Biochemist: The target is BsaR, a bacterial type III secretion system protein, and the binder is a nanobody.

Target sequence: MDLATLVTEGMKLIGRGDLVPEGSSLDNHSTISLSLGEQQVIHIAVVDEYPVIWTPLQTDLPALRPEVKGGLLDILTEEPAPLFYPGSPALRQTDNGAELVGCFSHNAVSGAEPFVQALDQFVRLSQQCHTLILRG

Starting nanobody: EVQLVESGGGVVQPGGSLRLSCAASGSVSRNSIMAWYRQAPGKQRELVALIFSALGPTSADSVKGRFTISRVNAKDTVYLQMNSLRPEDTALYYCYMNNVAGDRVDQYWGQGTLVTVSS

Backbone model:
Amino acid sequence: MDLATLVTEGMKLIGRGDLVPEGSSLDNHSTISLSLGEQQVIHIAVVDEYPVIWTPLQTDLPALRPEVKGGLLDILTEEPAPLFYPGSPALRQTDNGAELVGCFSHNAVSGAEPFVQALDQFVRLSQQCHTLILRG
Amino acid sequence: EVQLVESGGGVVQPGGSLRLSCAASGSVSRNSIMAWYRQAPGKQRELVALIFSALGPTSADSVKGRFTISRVNAKDTVYLQMNSLRPEDTALYYCYMNNVAGDRVDQYWGQGTLVTVSS
Repeated sequence: MDLATLVTEGMKLIGRGDLVPEGSSLDNHSTISLSLGEQQVIHIAVVDEYPVIWTPLQTDLPALRPEVKGGLLDILTEEPAPLFYPGSPALRQTDNGAELVGCFSHNAVSGAEPFVQALDQFVRLSQQCHTLILRG
Repeated sequence: EVQLVESGGGVVQPGGSLRLSCAASGSVSRNSIMAWYRQAPGKQRELVALIFSALGPTSADSVKGRFTISRVNAKDTVYLQMNSLRPEDTALYYCYMNNVAGDRVDQYWGQGTLVTVSS
């Protein structure tokens, strides 16, 4: 099942078919952007043949205090994430700030249910990261 | 290993309400999906409602507006609030969990709790 079909079917499964662009076919060469709240946007695309998901964290990693960086590490290592290759989403620093980024495992893209389960975990981890950064 | 135990089923008049409970015990992951399914006599098991950890709840079209799933993470318990019950809601209701543990994603089912809607 291609990535665009997974996003479409996944959004329908969670009752958010309204987030899928109406009357258009998403393709595997475009970035799909999901607005899951007023300030949270999730991006999904095929990057170098890998199915990737990412979200801006609206901060710069070098600017964070050590205890906040430690808390981010705890969030990302506390539970297994077998729906992400190689086992967890990661933090990366870009020119536009820090991002949480994940690569969907083969199992995660095998159907709508595992895909939404992966998406759900990514969203939850993202929310935990945002909360920690705001408090820190 | 996770075990699921449902409760709250019973006999109720059309238009009535029931609240089903499902208690999960064992190694419940924060990245678990919990759901209610039902199976009426002579029919296939069907999804009633789902709840995710971050994406929140959804209900099947046939029960939307009448049934609401909710979750209390501190108790590893999921509920199904069933309002405006109809005779066609008569079924055996099953709790379901898709749990992430280690490198595995495992599925668990409860034994079911019977709901009968009759005048």

Where is the site?

Structural biologist: It is mostly helical. BsaR presents a hydrophobic patch including Leu13, Ile14, Val116 and Leu119, polar residues including Glu113, Gln117, Asp120, Gln121 and Arg124, and a loop running through Glu79, Pro80, Pro82 and Leu83. Numbering is sequential along each chain, with no antibody scheme. All structures and binding effects here are computed estimates, untested by experiment.

Biochemist: Every substitution is in the nanobody. What does glycine 102 to proline do in CDR3?

Structural biologist: It is predicted to be neutral. Glycine only grazes the target loop, whereas proline rests against BsaR's Pro80. The binder's Asn98 loses its hydrogen bond to target Glu113, perhaps offsetting that gain. The starting sequence remains our working design.

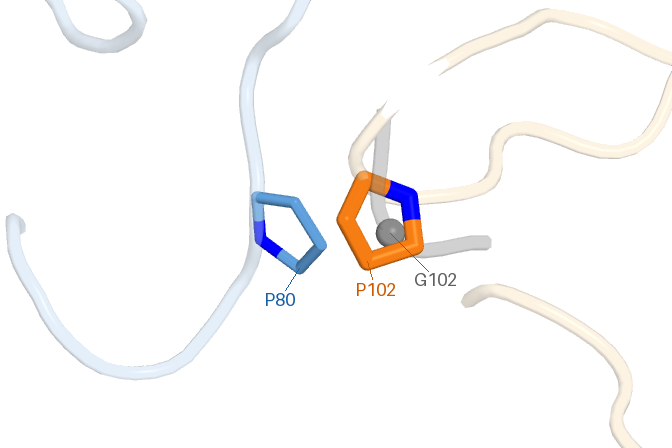
Glycine 102 to proline beside target Pro80, with the old side chain gray, the new one orange and target residues blue. Throughout, dashed lines are the polar contacts of just the one model drawn; only those that persist from model to model count as bonds in the text.

Biochemist: And threonine 58 to asparagine, in CDR2?

Structural biologist: That is predicted to be beneficial, and it joins the working design. Asparagine keeps threonine's contact with target Ile14, reaches Gly15 and hydrogen-bonds to the Leu13 backbone. Its amide probably suits the exposed backbone at the edge of this hydrophobic patch.

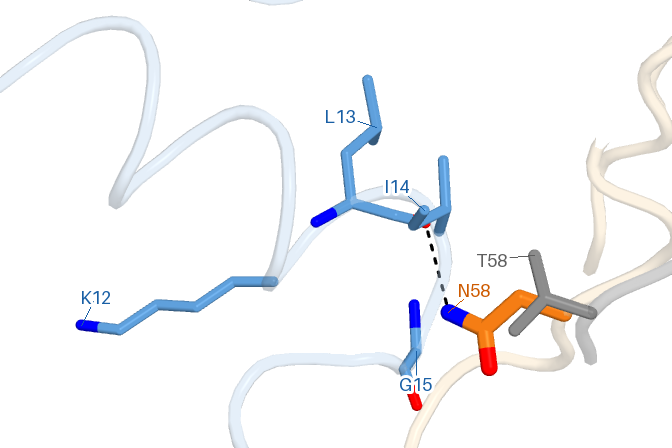
Threonine 58 to asparagine with target Leu13, Ile14 and Gly15.

Biochemist: What about asparagine 31 to leucine in CDR1, with proline 57 to isoleucine in CDR2?

Structural biologist: The pair is predicted to be deleterious, so we drop it. Asn31 lies against target Gln121 and makes a backbone hydrogen bond to Gln117, while leucine finds no stable contact. Either residue at 57 only brushes target Ile14. Leucine may fit poorly among polar neighbors, but losing proline could also loosen CDR2.

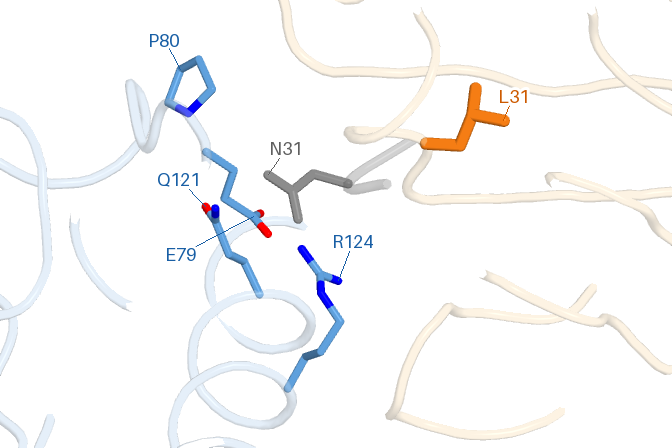
Asparagine 31 to leucine near target Glu79, Gln121 and Arg124.

Biochemist: How does serine 32 to asparagine fare with alanine 54 to tyrosine?

Structural biologist: The predicted effect is neutral, and neither is kept. Position 32 stays marginal to the interface. Tyrosine at 54, like alanine, contacts target Val123 and Arg124 and bonds through its backbone to Asp120, so the ring seems to find room without adding much.

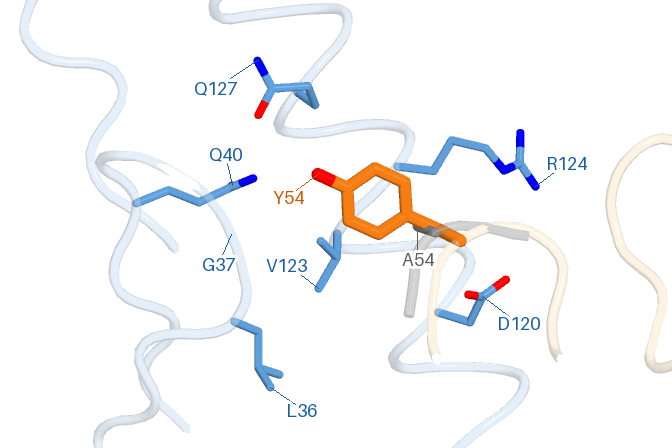
Alanine 54 to tyrosine with target Asp120, Val123 and Arg124.

Biochemist: Back in CDR3, what about asparagine 98 to serine?

Structural biologist: This variant is predicted to be beneficial and becomes the working design. Serine gives up asparagine's contacts with target Glu113, keeps the backbone hydrogen bond to Gln117 and adds a side-chain bond to that glutamine. A small hydroxyl group may simply fit more comfortably here.

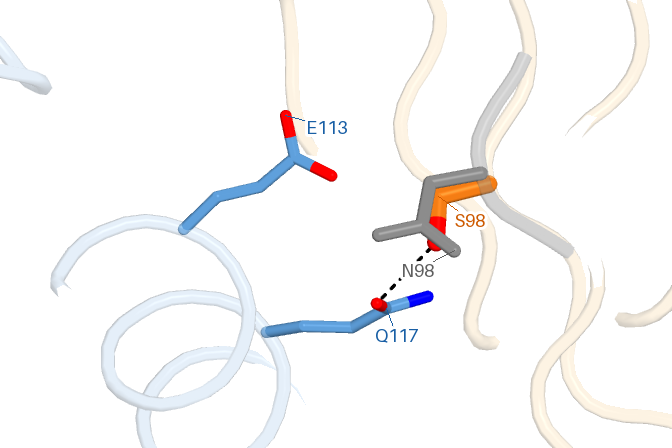
Asparagine 98 to serine with target Glu113 and Gln117.

Biochemist: And valine 105 to tyrosine?

Structural biologist: It is predicted to be deleterious, so valine stays. Valine nestles against target Leu83, whereas tyrosine lies on Pro114 instead. The compact aliphatic pairing is apparently worth more than the ring's new contact.

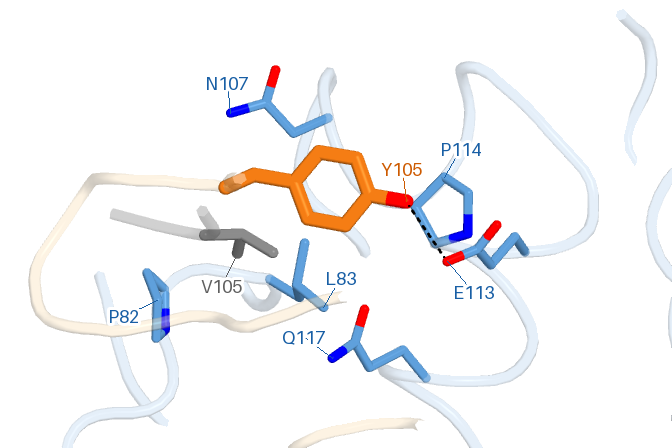
Valine 105 to tyrosine with target Leu83 and Pro114.

Biochemist: Suppose we combine asparagine 31 to tyrosine with glycine 102 to aspartate.

Structural biologist: Together they are predicted to be neutral, and the working design stands. Tyrosine keeps the backbone bond to target Gln117, spreads over Glu79, Gln121 and Arg124, and trades a hydrogen bond to Gln121 for one to Gln128. Asp102 remains peripheral, and the binder's Ser53 loses a bond to target Asp120. Broader contact need not mean better predicted binding.

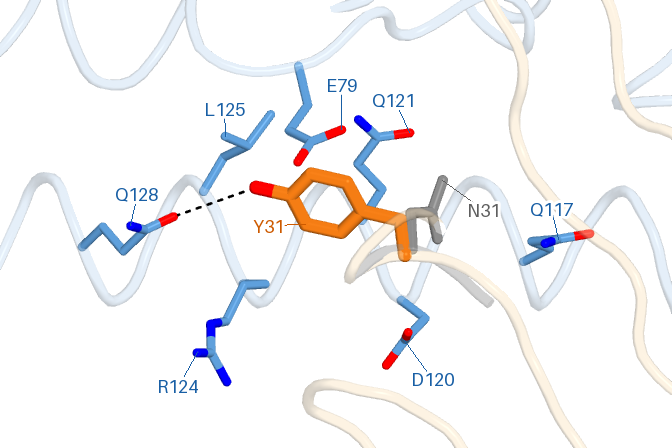
Asparagine 31 to tyrosine with target Glu79, Gln121, Arg124 and Gln128.

Biochemist: What about asparagine 31 to aspartate with serine 53 to proline?

Structural biologist: They are predicted to be beneficial, and both are carried forward. Aspartate preserves asparagine's contacts and adds a salt bridge to target Arg124, though it sits near the like charges of Glu79 and Asp120. Proline surrenders serine's hydrogen bonds to target Asp120 and Arg124 but may stiffen CDR2 in a useful shape. This variant alone cannot divide the credit.

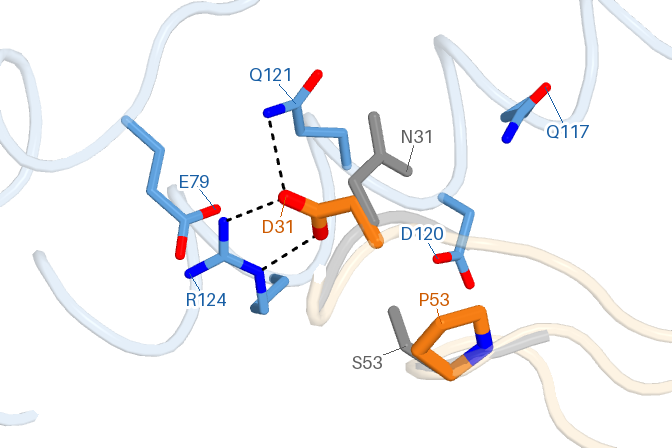
Asparagine 31 to aspartate and serine 53 to proline with target Glu79, Asp120 and Arg124.

Biochemist: What happens with phenylalanine 52 to valine?

Structural biologist: The substitution is predicted to be deleterious, and we discard it. The ring spans target Ile14, Val116, Gln117 and Asp120. Valine reaches only Val116 and Asp120, probably leaving the hydrophobic patch underfilled.

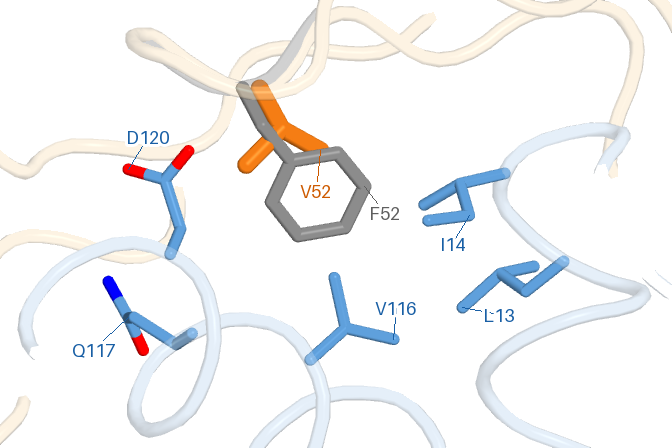
Phenylalanine 52 to valine with target Ile14, Val116, Gln117 and Asp120.

Biochemist: And serine 98 to tyrosine?

Structural biologist: That is predicted to be strongly deleterious, so serine stays. Tyrosine lies against target Glu113 and Pro114, and the hydrogen bonds to Gln117 disappear. The binder's Tyr96 also loses target Glu113, and its Val105 loses Leu83, suggesting that the bulk displaces neighboring parts of CDR3.

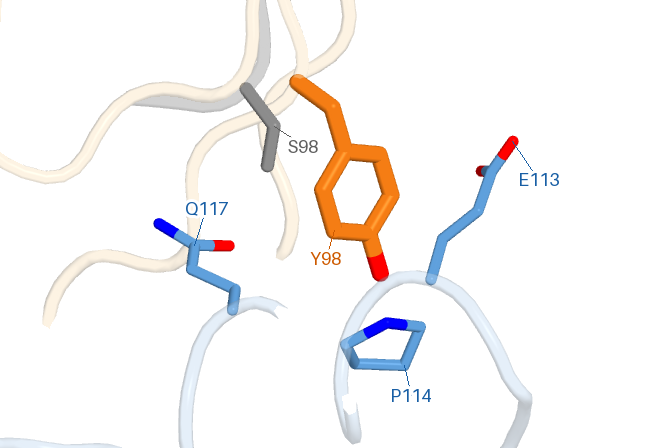
Serine 98 to tyrosine with target Glu113, Pro114 and Gln117.

Biochemist: What if we reverse an earlier substitution, with aspartate 31 to asparagine?

Structural biologist: The reversal is predicted to be neutral, and we retain aspartate. The salt bridge to target Arg124 goes, as does the nearby charge repulsion, while the bonds to Gln117 and Gln121 persist. The charge therefore looks dispensable, which points to the binder's Pro53 as the likelier source of the earlier gain.

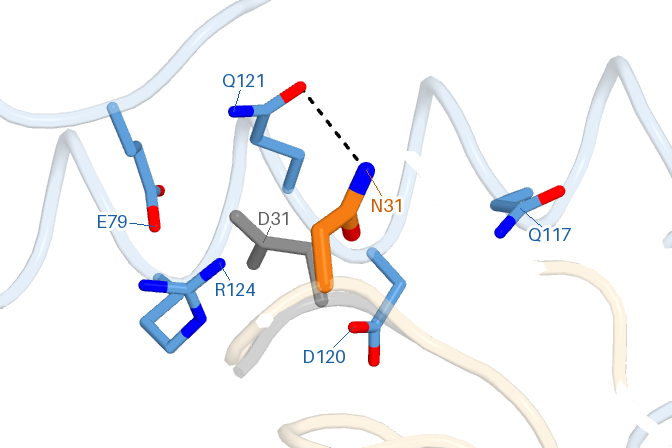
Aspartate 31 to asparagine with target Gln117, Gln121 and Arg124.

Biochemist: How about aspartate 31 to leucine with leucine 55 to tyrosine?

Structural biologist: This combination is predicted to be strongly deleterious and is set aside. Leu31 touches target Glu79 and Gln121 without aspartate's polar bonds, and the binder's Arg30 loses its salt bridge to target Glu78. Tyr55 keeps leucine's contacts with target Ile14, Leu119 and Asp120 and adds Val116. The visible losses center on CDR1, but tyrosine could contribute through crowding.

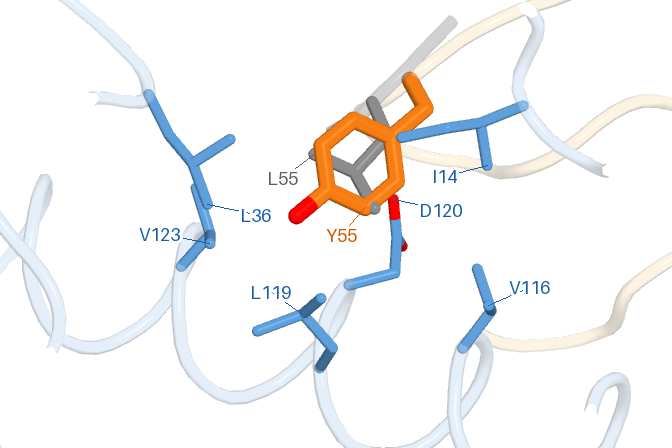
Leucine 55 to tyrosine with target Ile14, Val116, Leu119 and Asp120.

Biochemist: And phenylalanine 52 to tyrosine with serine 98 to leucine?

Structural biologist: They are predicted to be strongly deleterious, so neither is adopted. Tyr52 touches the same target residues as phenylalanine. Leu98 loses the bonds to target Gln117, and the binder's Tyr96 again lets go of Glu113. That resembles the disruption with tyrosine at 98, although a cost from the added hydroxyl at 52 cannot be excluded.

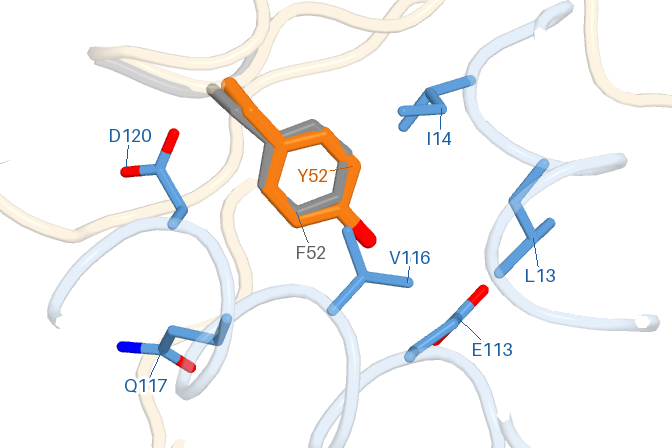
Phenylalanine 52 to tyrosine with target Ile14, Val116, Gln117 and Asp120.

Biochemist: What does serine 98 to threonine do?

Structural biologist: It is predicted to be deleterious, leaving serine in place. Threonine keeps the backbone bond to target Gln117 but loses the side-chain one. Its extra methyl group may prevent the hydroxyl from lining up.

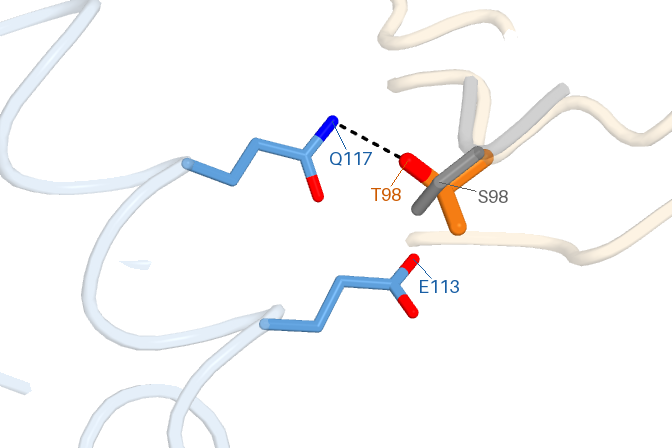
Serine 98 to threonine with target Glu113 and Gln117.

Biochemist: And serine 98 to asparagine, restoring the original residue?

Structural biologist: That too is predicted to be deleterious, and we keep serine. Asparagine hydrogen-bonds to both Glu113 and Gln117 on the target, so the contacts alone do not explain the result. A preference for the smaller side chain would fit all the variants here.

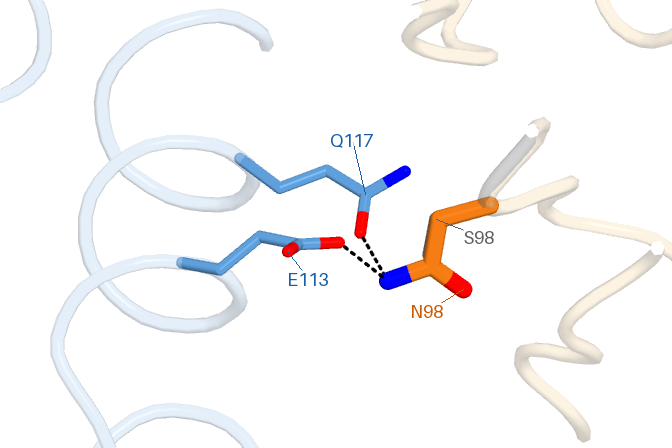
Serine 98 to asparagine with target Glu113 and Gln117.

Biochemist: What about aspartate 31 to serine with arginine 104 to lysine?

Structural biologist: A neutral effect is predicted, and the working design is unchanged. Serine replaces the salt bridge with hydrogen bonds to target Glu79 and Arg124, keeping those to Gln117 and Gln121. Either residue at 104 only skims target Pro82. Hydrogen bonding again seems sufficient at 31.

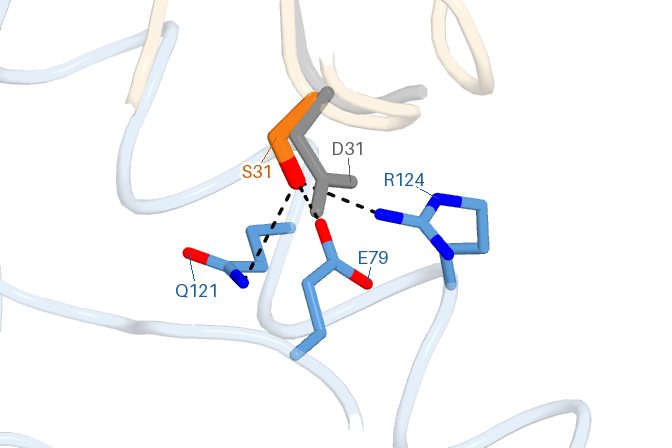
Aspartate 31 to serine with target Glu79, Gln121 and Arg124.

Biochemist: And leucine 55 to arginine?

Structural biologist: It is predicted to be strongly deleterious and is rejected. Leucine sits against target Ile14, Leu119 and Asp120. With arginine, the complex cannot be modeled reliably, so its contacts are unknown. Burying a charge in that hydrophobic patch is a plausible cause, even with Asp120 nearby.

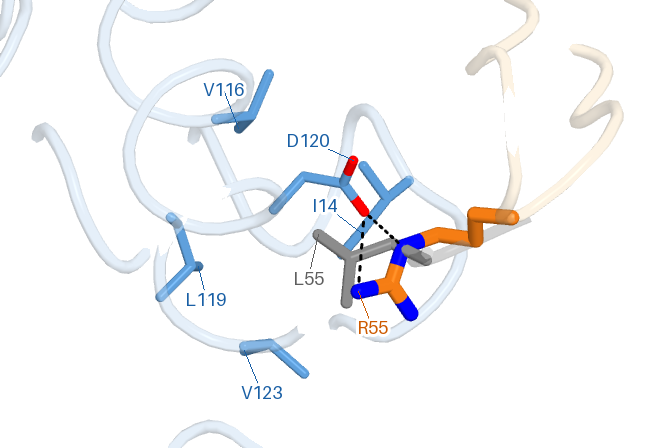
Leucine 55 to arginine with target Ile14, Leu119 and Asp120.

Biochemist: Which design is best overall?

Structural biologist: The one combining asparagine 31 to aspartate, serine 53 to proline, threonine 58 to asparagine and asparagine 98 to serine. It is predicted to bind far better than the starting nanobody, with a confidently modeled interface.

Final nanobody: EVQLVESGGGVVQPGGSLRLSCAASGSVSRDSIMAWYRQAPGKQRELVALIFPALGPNSADSVKGRFTISRVNAKDTVYLQMNSLRPEDTALYYCYMSNVAGDRVDQYWGQGTLVTVSS

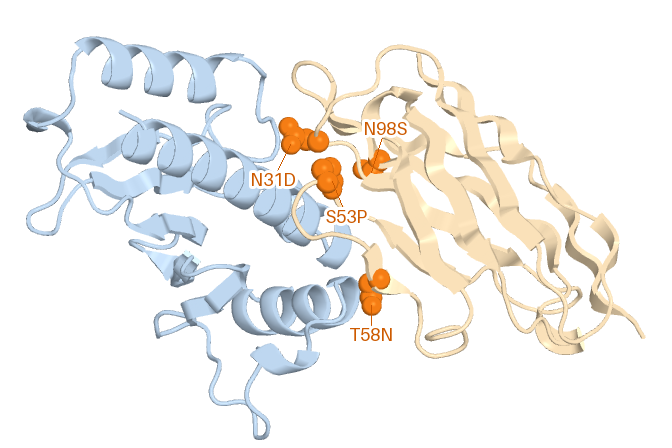
The final complex, with the target pale blue, the binder pale orange and side chains that differ from the start as orange spheres.

Biochemist: So what does BsaR want from a binder?

Structural biologist: The predictions favor covering its hydrophobic patch with an aromatic ring at binder position 52 and leucine at 55, with Asn58 bonding to the target backbone at the rim. Proline appears useful at 53, beside the backbone bonds from 54 and 55 to target Asp120. In CDR3, they favor a small serine at 98 for target Gln117, Tyr96 engaging target Glu113, and a compact valine at 105 against target Leu83. Binder position 31 accepts various hydrogen-bonding side chains, while 102 and 104 appear peripheral. The predictions argue against anything larger than serine at 98, shrinking 52, arginine at 55 and tyrosine at 105. Leucine at 31 also looks unfavorable, though it appears only alongside other substitutions.